# Lab notebook: a minibinder for the DUF7296 domain-containing protein

Target, DUF7296 domain-containing protein: MLPVKIEGALWYEFDQNNSGGYFERDDFVSDVVFVQAMNADQAETIMRGMIDNADAWNWCECCGERWSFWRVRGYEVPTRYESPVTDGVDLYSRDGYILFHGLNGRTLKWSGKLDDTPTEIGRIEAGE

Starting binder: SREAERIYRDLLEELRRRGMGEAAEILRRAYEETLRREGSVSLLALYKIIREAFKNDKKTRKAVTRLFIGFIQNPQ

Computed backbone of the complex, before any changes:
Amino acid sequence: MLPVKIEGALWYEFDQNNSGGYFERDDFVSDVVFVQAMNADQAETIMRGMIDNADAWNWCECCGERWSFWRVRGYEVPTRYESPVTDGVDLYSRDGYILFHGLNGRTLKWSGKLDDTPTEIGRIEAGE
Amino acid sequence: SREAERIYRDLLEELRRRGMGEAAEILRRAYEETLRREGSVSLLALYKIIREAFKNDKKTRKAVTRLFIGFIQNPQ
Repeated sequence: MLPVKIEGALWYEFDQNNSGGYFERDDFVSDVVFVQAMNADQAETIMRGMIDNADAWNWCECCGERWSFWRVRGYEVPTRYESPVTDGVDLYSRDGYILFHGLNGRTLKWSGKLDDTPTEIGRIEAGE
Repeated sequence: SREAERIYRDLLEELRRRGMGEAAEILRRAYEETLRREGSVSLLALYKIIREAFKNDKKTRKAVTRLFIGFIQNPQ
């Protein structure tokens, strides 16, 4: 399953500061998170909402804030290190996974491995 | 912003529909105060208003935040 394309929307990458190899992981945050949004301000807003929904620790004693919001570039397809993620992603943690939060309210989860396929794990709807 | 205002109005209406009128009034007062002070409210500013307004009520904050994100991710 591929992330849905939406006219005017781009994919923004967020990853967490990895202190000692520990990652906060659930249905809202993980090793690498892509947020589809119409602009960087919207992407940051959505991501902050996901962090709040996760009850994730936002601060790490050794590294400060767990999440960084200074990266503002969006791409037509989910992209990491200038390569489309559909070519495979090497996550440095063996238990790691990638989340895609679509602007259609659907969330996909993927191991980053070519022998795996992203699967929908959740959906957010207004008014429901 | 135009987006923030639209989402704010949708959020207030939904909170009232769900019987969360007290939360809606708290949000309204905080939004109007910020608008008066700053002249405008961006989408990120609206998120920060929600977080501050319900900082001592985690259950309400999470419920309002989920609705807020839902309106962003379902822009119709």

Everything here, structures and binding outcomes alike, was computed from modeled complexes of target and binder, not measured.

## Binder helices 3 and 4 on the target's helical face

The first variant combined L44F, R66K and I72E. In the starting design, the binder's L44 on helix 3 lay against the target's E44 and made a backbone H-bond to T45. R66, on helix 4, had slight contact with F28, N53, R123 and I124, while I72, further along that helix, rested on Q42 and I46. The combination was strongly disfavored by the calculation, and the starting design remained the current lead. The model no longer settled on a trustworthy placement, so no new contacts can be read. A charged glutamate replacing an apolar side chain beside I46 may have contributed, but the three changes cannot be separated here.

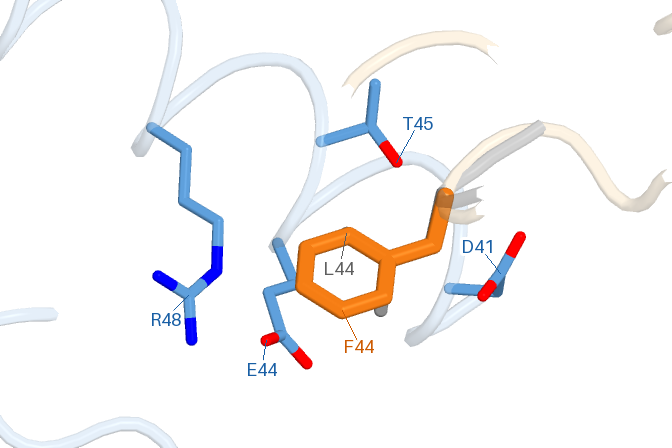
The L44F substitution in close-up, with the old side chain in gray, the new one in orange and target residues D41, E44, T45 and R48 in blue, laid onto the earlier design's pose. These views use one predicted model apiece and draw its polar contacts as dashes; the discussion ignores those that don't recur across predictions.

The next variant carried a single substitution, I72R, at the same helix 4 position beside the target's Q42 and I46. It is expected to be a much weaker binder, and the current lead was kept. Again the model gave no dependable pose. The likely reason is that arginine puts a charge where an apolar side chain had met I46.

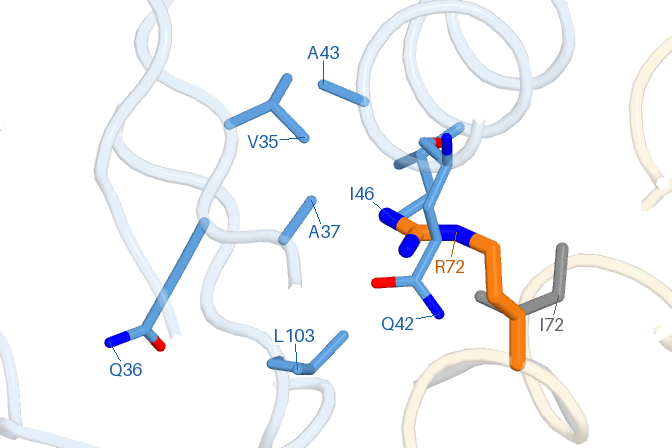
The I72R substitution laid onto the earlier design's pose, with target residues V35, Q36, A37, Q42, A43, I46 and L103.

R51M came next, on helix 3, where the binder's R51 formed a salt bridge with the target's D52. The calculation saw essentially no difference, so the substitution was not carried forward. M51 still lay against D52, though without the charge pairing. Nearby, the binder's R61 picked up a salt bridge with D52, and Y47 exchanged its H-bond to D52 for one to the backbone of R48. The new R61 pairing may have made up for the lost one.

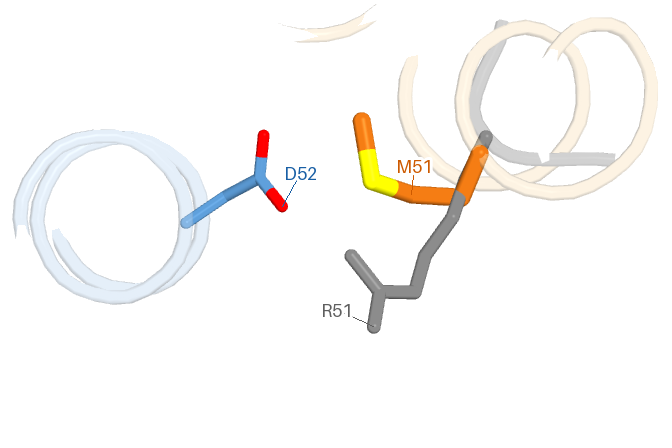
The R51M substitution beside target residue D52.

I69K then changed a helix 4 residue that sat against the target's G49. The variant is predicted to destabilize the complex severely, and the current lead stayed in place. No reliable pose emerged. Lysine's charge probably suits this spot poorly, since isoleucine had made an apolar contact there.

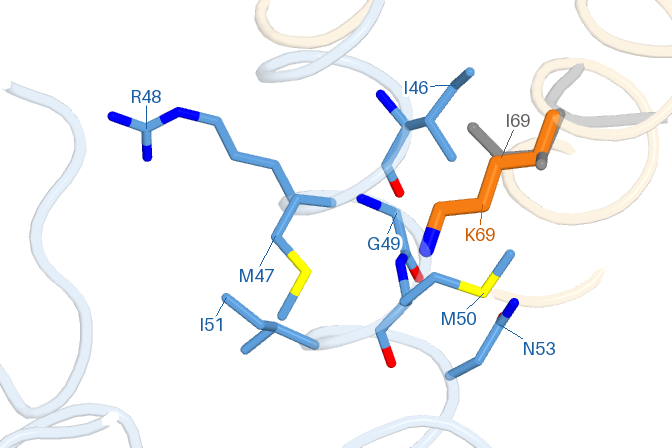
The I69K substitution laid onto the earlier design's pose, with target residues I46, M47, R48, G49, M50, I51 and N53.

One position back on helix 4, F68P replaced a phenylalanine that rested on the target's T45. This substitution is expected to hurt binding badly, and it was dropped. The pose was lost here too. Proline tends to disrupt helices, so the damage may reach beyond the contact with T45.

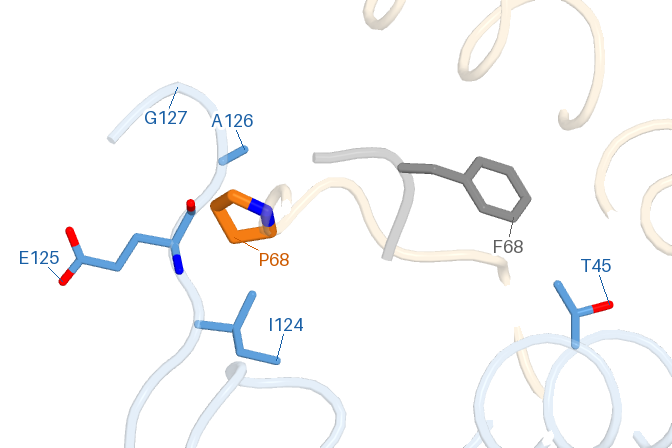
The F68P substitution laid onto the earlier design's pose, with target residues T45, I124, E125, A126 and G127.

## The binder's tail and the outward face of helix 4

N74R was made in the loop after helix 4, where the binder's N74 had slight contact with the target's L103 and A126. The variant is favored by the calculation, and N74R was carried forward in the new current lead. R74 touched the same two residues just as lightly, so the contacts do not explain the gain. A positive charge near the target's acidic E125 and E128 is one possible cause.

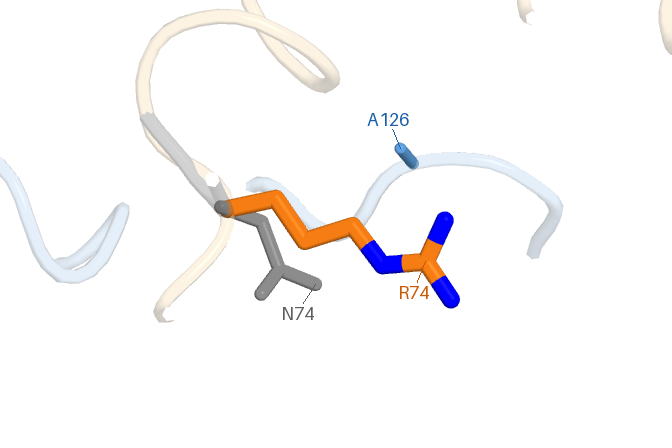
The N74R substitution near target residue A126.

The following variant joined T65I, F68M and I72L, all on helix 4. T65 lay against the target's G49, F68 against T45, and I72 against Q42 and I46. Together they are predicted to stabilize the complex, and all three joined N74R in the current lead. I65 kept G49 and added D52, while M68 and L72 held the contacts of the residues they replaced. The binder's I69 gave up I46 for M50, and R51 and K58 gained packing against D52 and D55. The larger apolar side chain at 65 may have helped, but the gain belongs to the set.

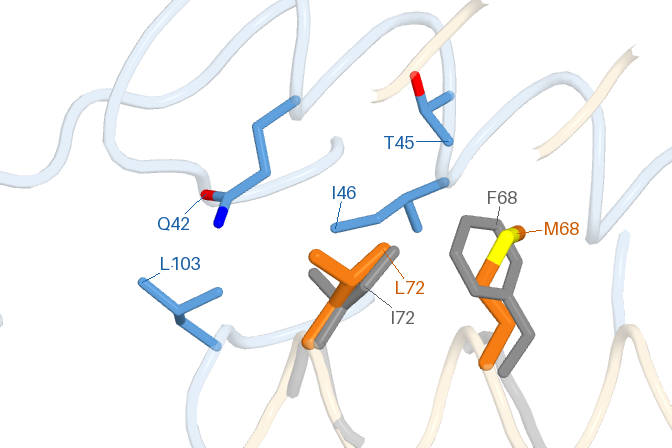
The I72L and F68M substitutions with target residues Q42, T45, I46 and L103.

L72M then altered one of those positions alone, exchanging the leucine that rested on the target's Q42 and I46. The variant is strongly disfavored by the calculation, and L72 was retained. M72 touched T45 and I46 but lost Q42, and M68 lost its packing on T45. Methionine is also apolar, so polarity cannot be the cause; its longer, more flexible side chain may fit less well.

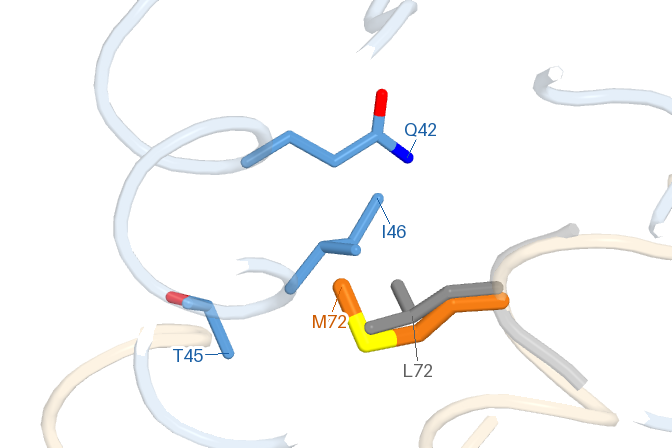
The L72M substitution with target residues Q42, T45 and I46.

R66Q changed a helix 4 arginine in slight contact with the target's F28, N53 and I124. It is expected to make a far weaker binder, and R66 stayed. The model offered no confident placement. Such light contacts do not account for so large a drop, though the loss of arginine's positive charge may matter.

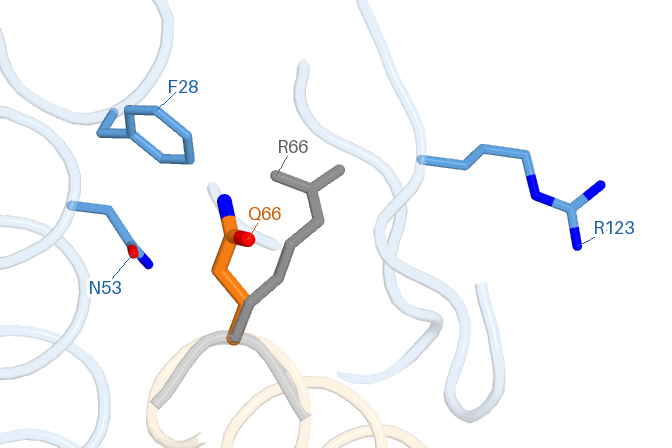
The R66Q substitution laid onto the earlier design's pose, with target residues F28, N53 and R123.

## Helix 3, helix 1 and the tail at the site's edges

L44A returned to helix 3, where the binder's L44 lay against the target's E44. The substitution is expected to hurt greatly, so the current lead did not change. A44 lost E44 and had only a light touch on T45. Alanine's smaller side chain probably leaves too little surface for packing.

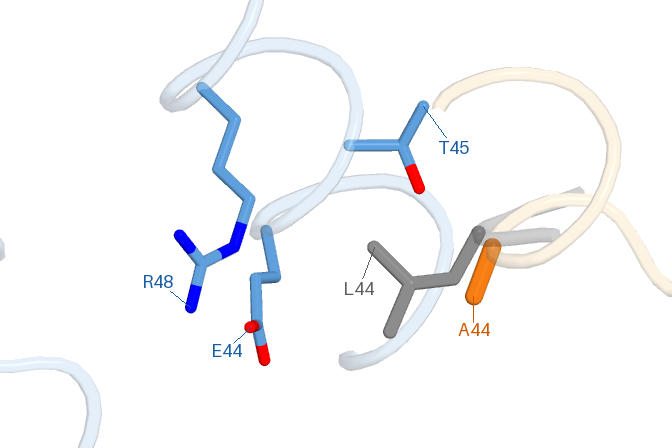
The L44A substitution with target residues E44, T45 and R48.

E3L was made on helix 1, where the binder's E3 formed an H-bond with the target's Q42. The variant is predicted to destabilize the complex, and E3 was kept. L3 remained near Q42 but touched it only slightly. Leucine's side chain cannot form an H-bond, which probably explains the loss.

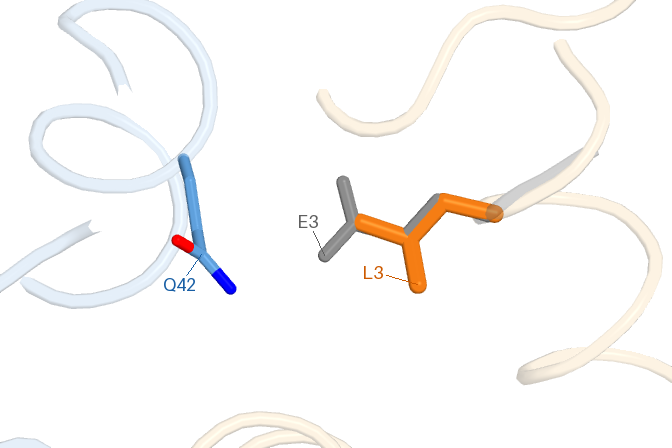
The E3L substitution beside target residue Q42.

Another combined variant carried L44I, R74Y and P75S. The binder's L44 lay against the target's E44, while R74 and P75 each had slight contact with L103. The set is disfavored by the calculation, and none of it was adopted. Yet contacts increased: I44 reached both E44 and T45, and Y74 H-bonded to the backbone of N104 and I124 while packing on N104, G105, E125 and A126. The binder's F71 lost A126. The contacts gained do not explain the result; removing arginine's charge at 74 may be part of it.

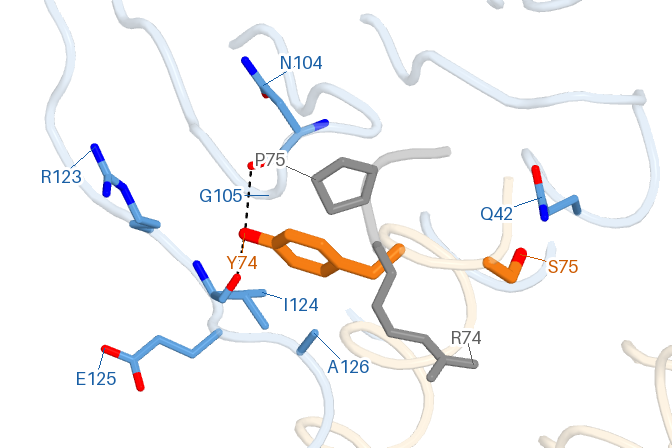
The R74Y and P75S substitutions with target residues Q42, N104, G105, R123, I124, E125 and A126.

## Around D52 and D55, and out to the target's C-terminal end

Y47L changed a helix 3 tyrosine that packed on the target's R48 and D52 and H-bonded to D52. The variant is expected to be a weaker binder, leaving the current lead unchanged. L47 packed on T45, R48 and G49 but lost D52, and the binder's R51 and K58 lost packing against D52 and D55. The likely reason is that leucine cannot replace tyrosine's H-bond to an acidic residue.

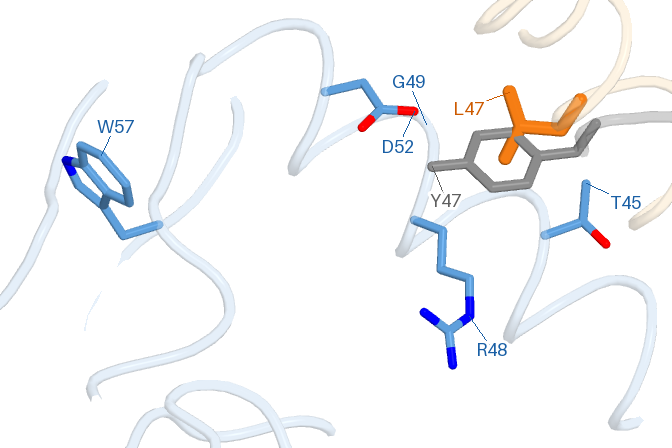
The Y47L substitution with target residues T45, R48, G49, D52 and W57.

G70S followed on helix 4, where the binder's G70 lightly touched the target's I124, E125 and A126. The calculation rated it about level with the current lead, which was therefore retained. S70 made no lasting contact, and the binder's E14 and I69 lost packing on G127 and I124. These losses did not translate into a clear predicted penalty, and the contacts do not show why.

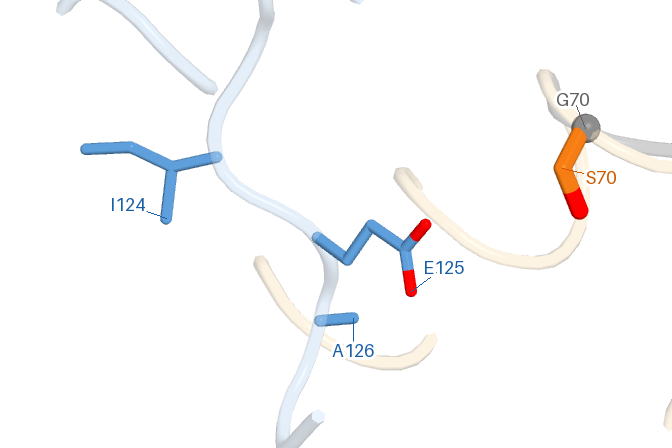
The G70S substitution with target residues I124, E125 and A126.

The next variant brought together R18Y, Y47N and Q73T. The binder's R18, on helix 1, H-bonded to the backbone of the target's E128. Y47 packed on R48 and D52 and H-bonded to D52, and Q73, on helix 4, H-bonded to the backbone of G102 while packing on L103 and G105. The combination is predicted to destabilize the complex heavily, and it was set aside. Y18 packed on G127 instead, N47 had only light contacts and none with D52, and T73 kept L103 while forming a backbone-to-backbone H-bond with G105. Lost side-chain H-bonds are a plausible cause, but no single change can be blamed.

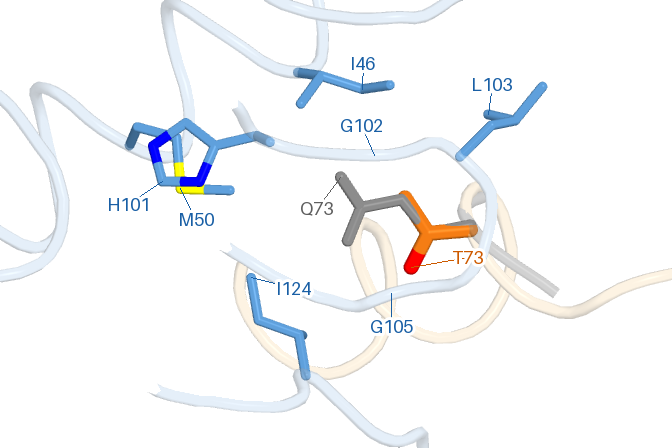
The Q73T substitution with target residues I46, M50, H101, G102, L103, G105 and I124.

Last came K62E, L67M and F71L, all on helix 4. The binder's K62 packed on the target's N53 and formed a salt bridge with D55, L67 lightly touched G127, and F71 packed on A126. The variant is expected to bind far more weakly, and the current lead stood. E62 placed a negative charge close to D55, M67 lost its contact, and L71 still packed on A126. Repulsion between E62 and D55 is a likely contributor, though the set leaves its share unknown.

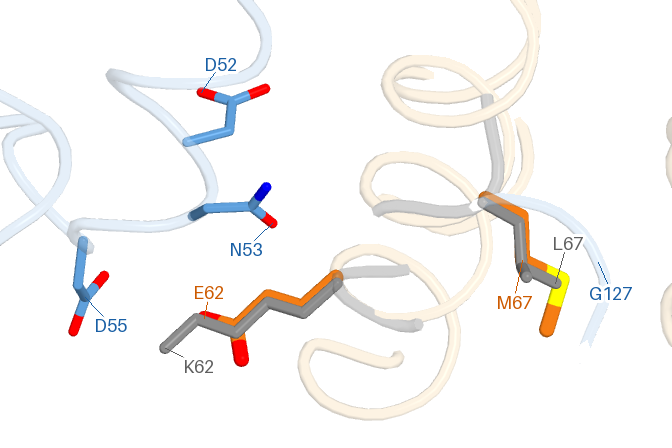
The K62E and L67M substitutions with target residues D52, N53, D55 and G127.

The overall best was therefore the starting design with T65I, F68M, I72L and N74R, predicted to be a far stronger binder than the start.

Final binder: SREAERIYRDLLEELRRRGMGEAAEILRRAYEETLRREGSVSLLALYKIIREAFKNDKKTRKAVIRLMIGFLQRPQ

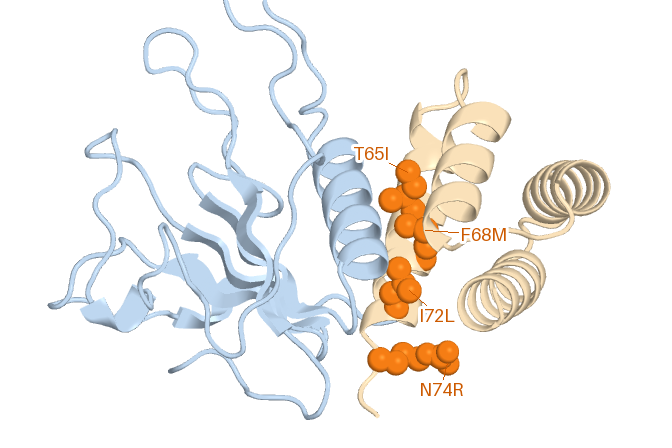
The whole final complex, with the target in pale blue, the binder in pale orange and the side chains that differ from the start as orange spheres.

## What this target wants from a binder

The predictions favor a well-fitted apolar face on helices 3 and 4, set against the target's helical residues from Q42 to D52. Position 72 is the most exacting: leucine served in the best design, while methionine and arginine each failed alone. Position 44 wants more bulk than alanine, and position 69 favors isoleucine over lysine. Position 68 accepted methionine within a successful set, but proline is best avoided. Isoleucine at 65 belonged to that same set, so its own value is unproven.

Around this face, the predictions favor polar and charged partners matched to the target. Glutamate at 3 suits Q42, and tyrosine at 47 suits D52 better than leucine does. Lysines at 58 and 62 pair with D55, and a negative charge at 62 looks unwise, though it was tried only in company. Arginine is favored over glutamine at 66 and over asparagine at 74, for reasons the contacts leave open. R18, F71 and Q73 also touch the target in the best model, but their separate worth was never isolated.

Some positions look forgiving: methionine at 51 and serine at 70 made little predicted difference. Nor are more contacts a goal in themselves, since the variant with tyrosine at 74 gained several and was still predicted to be weaker.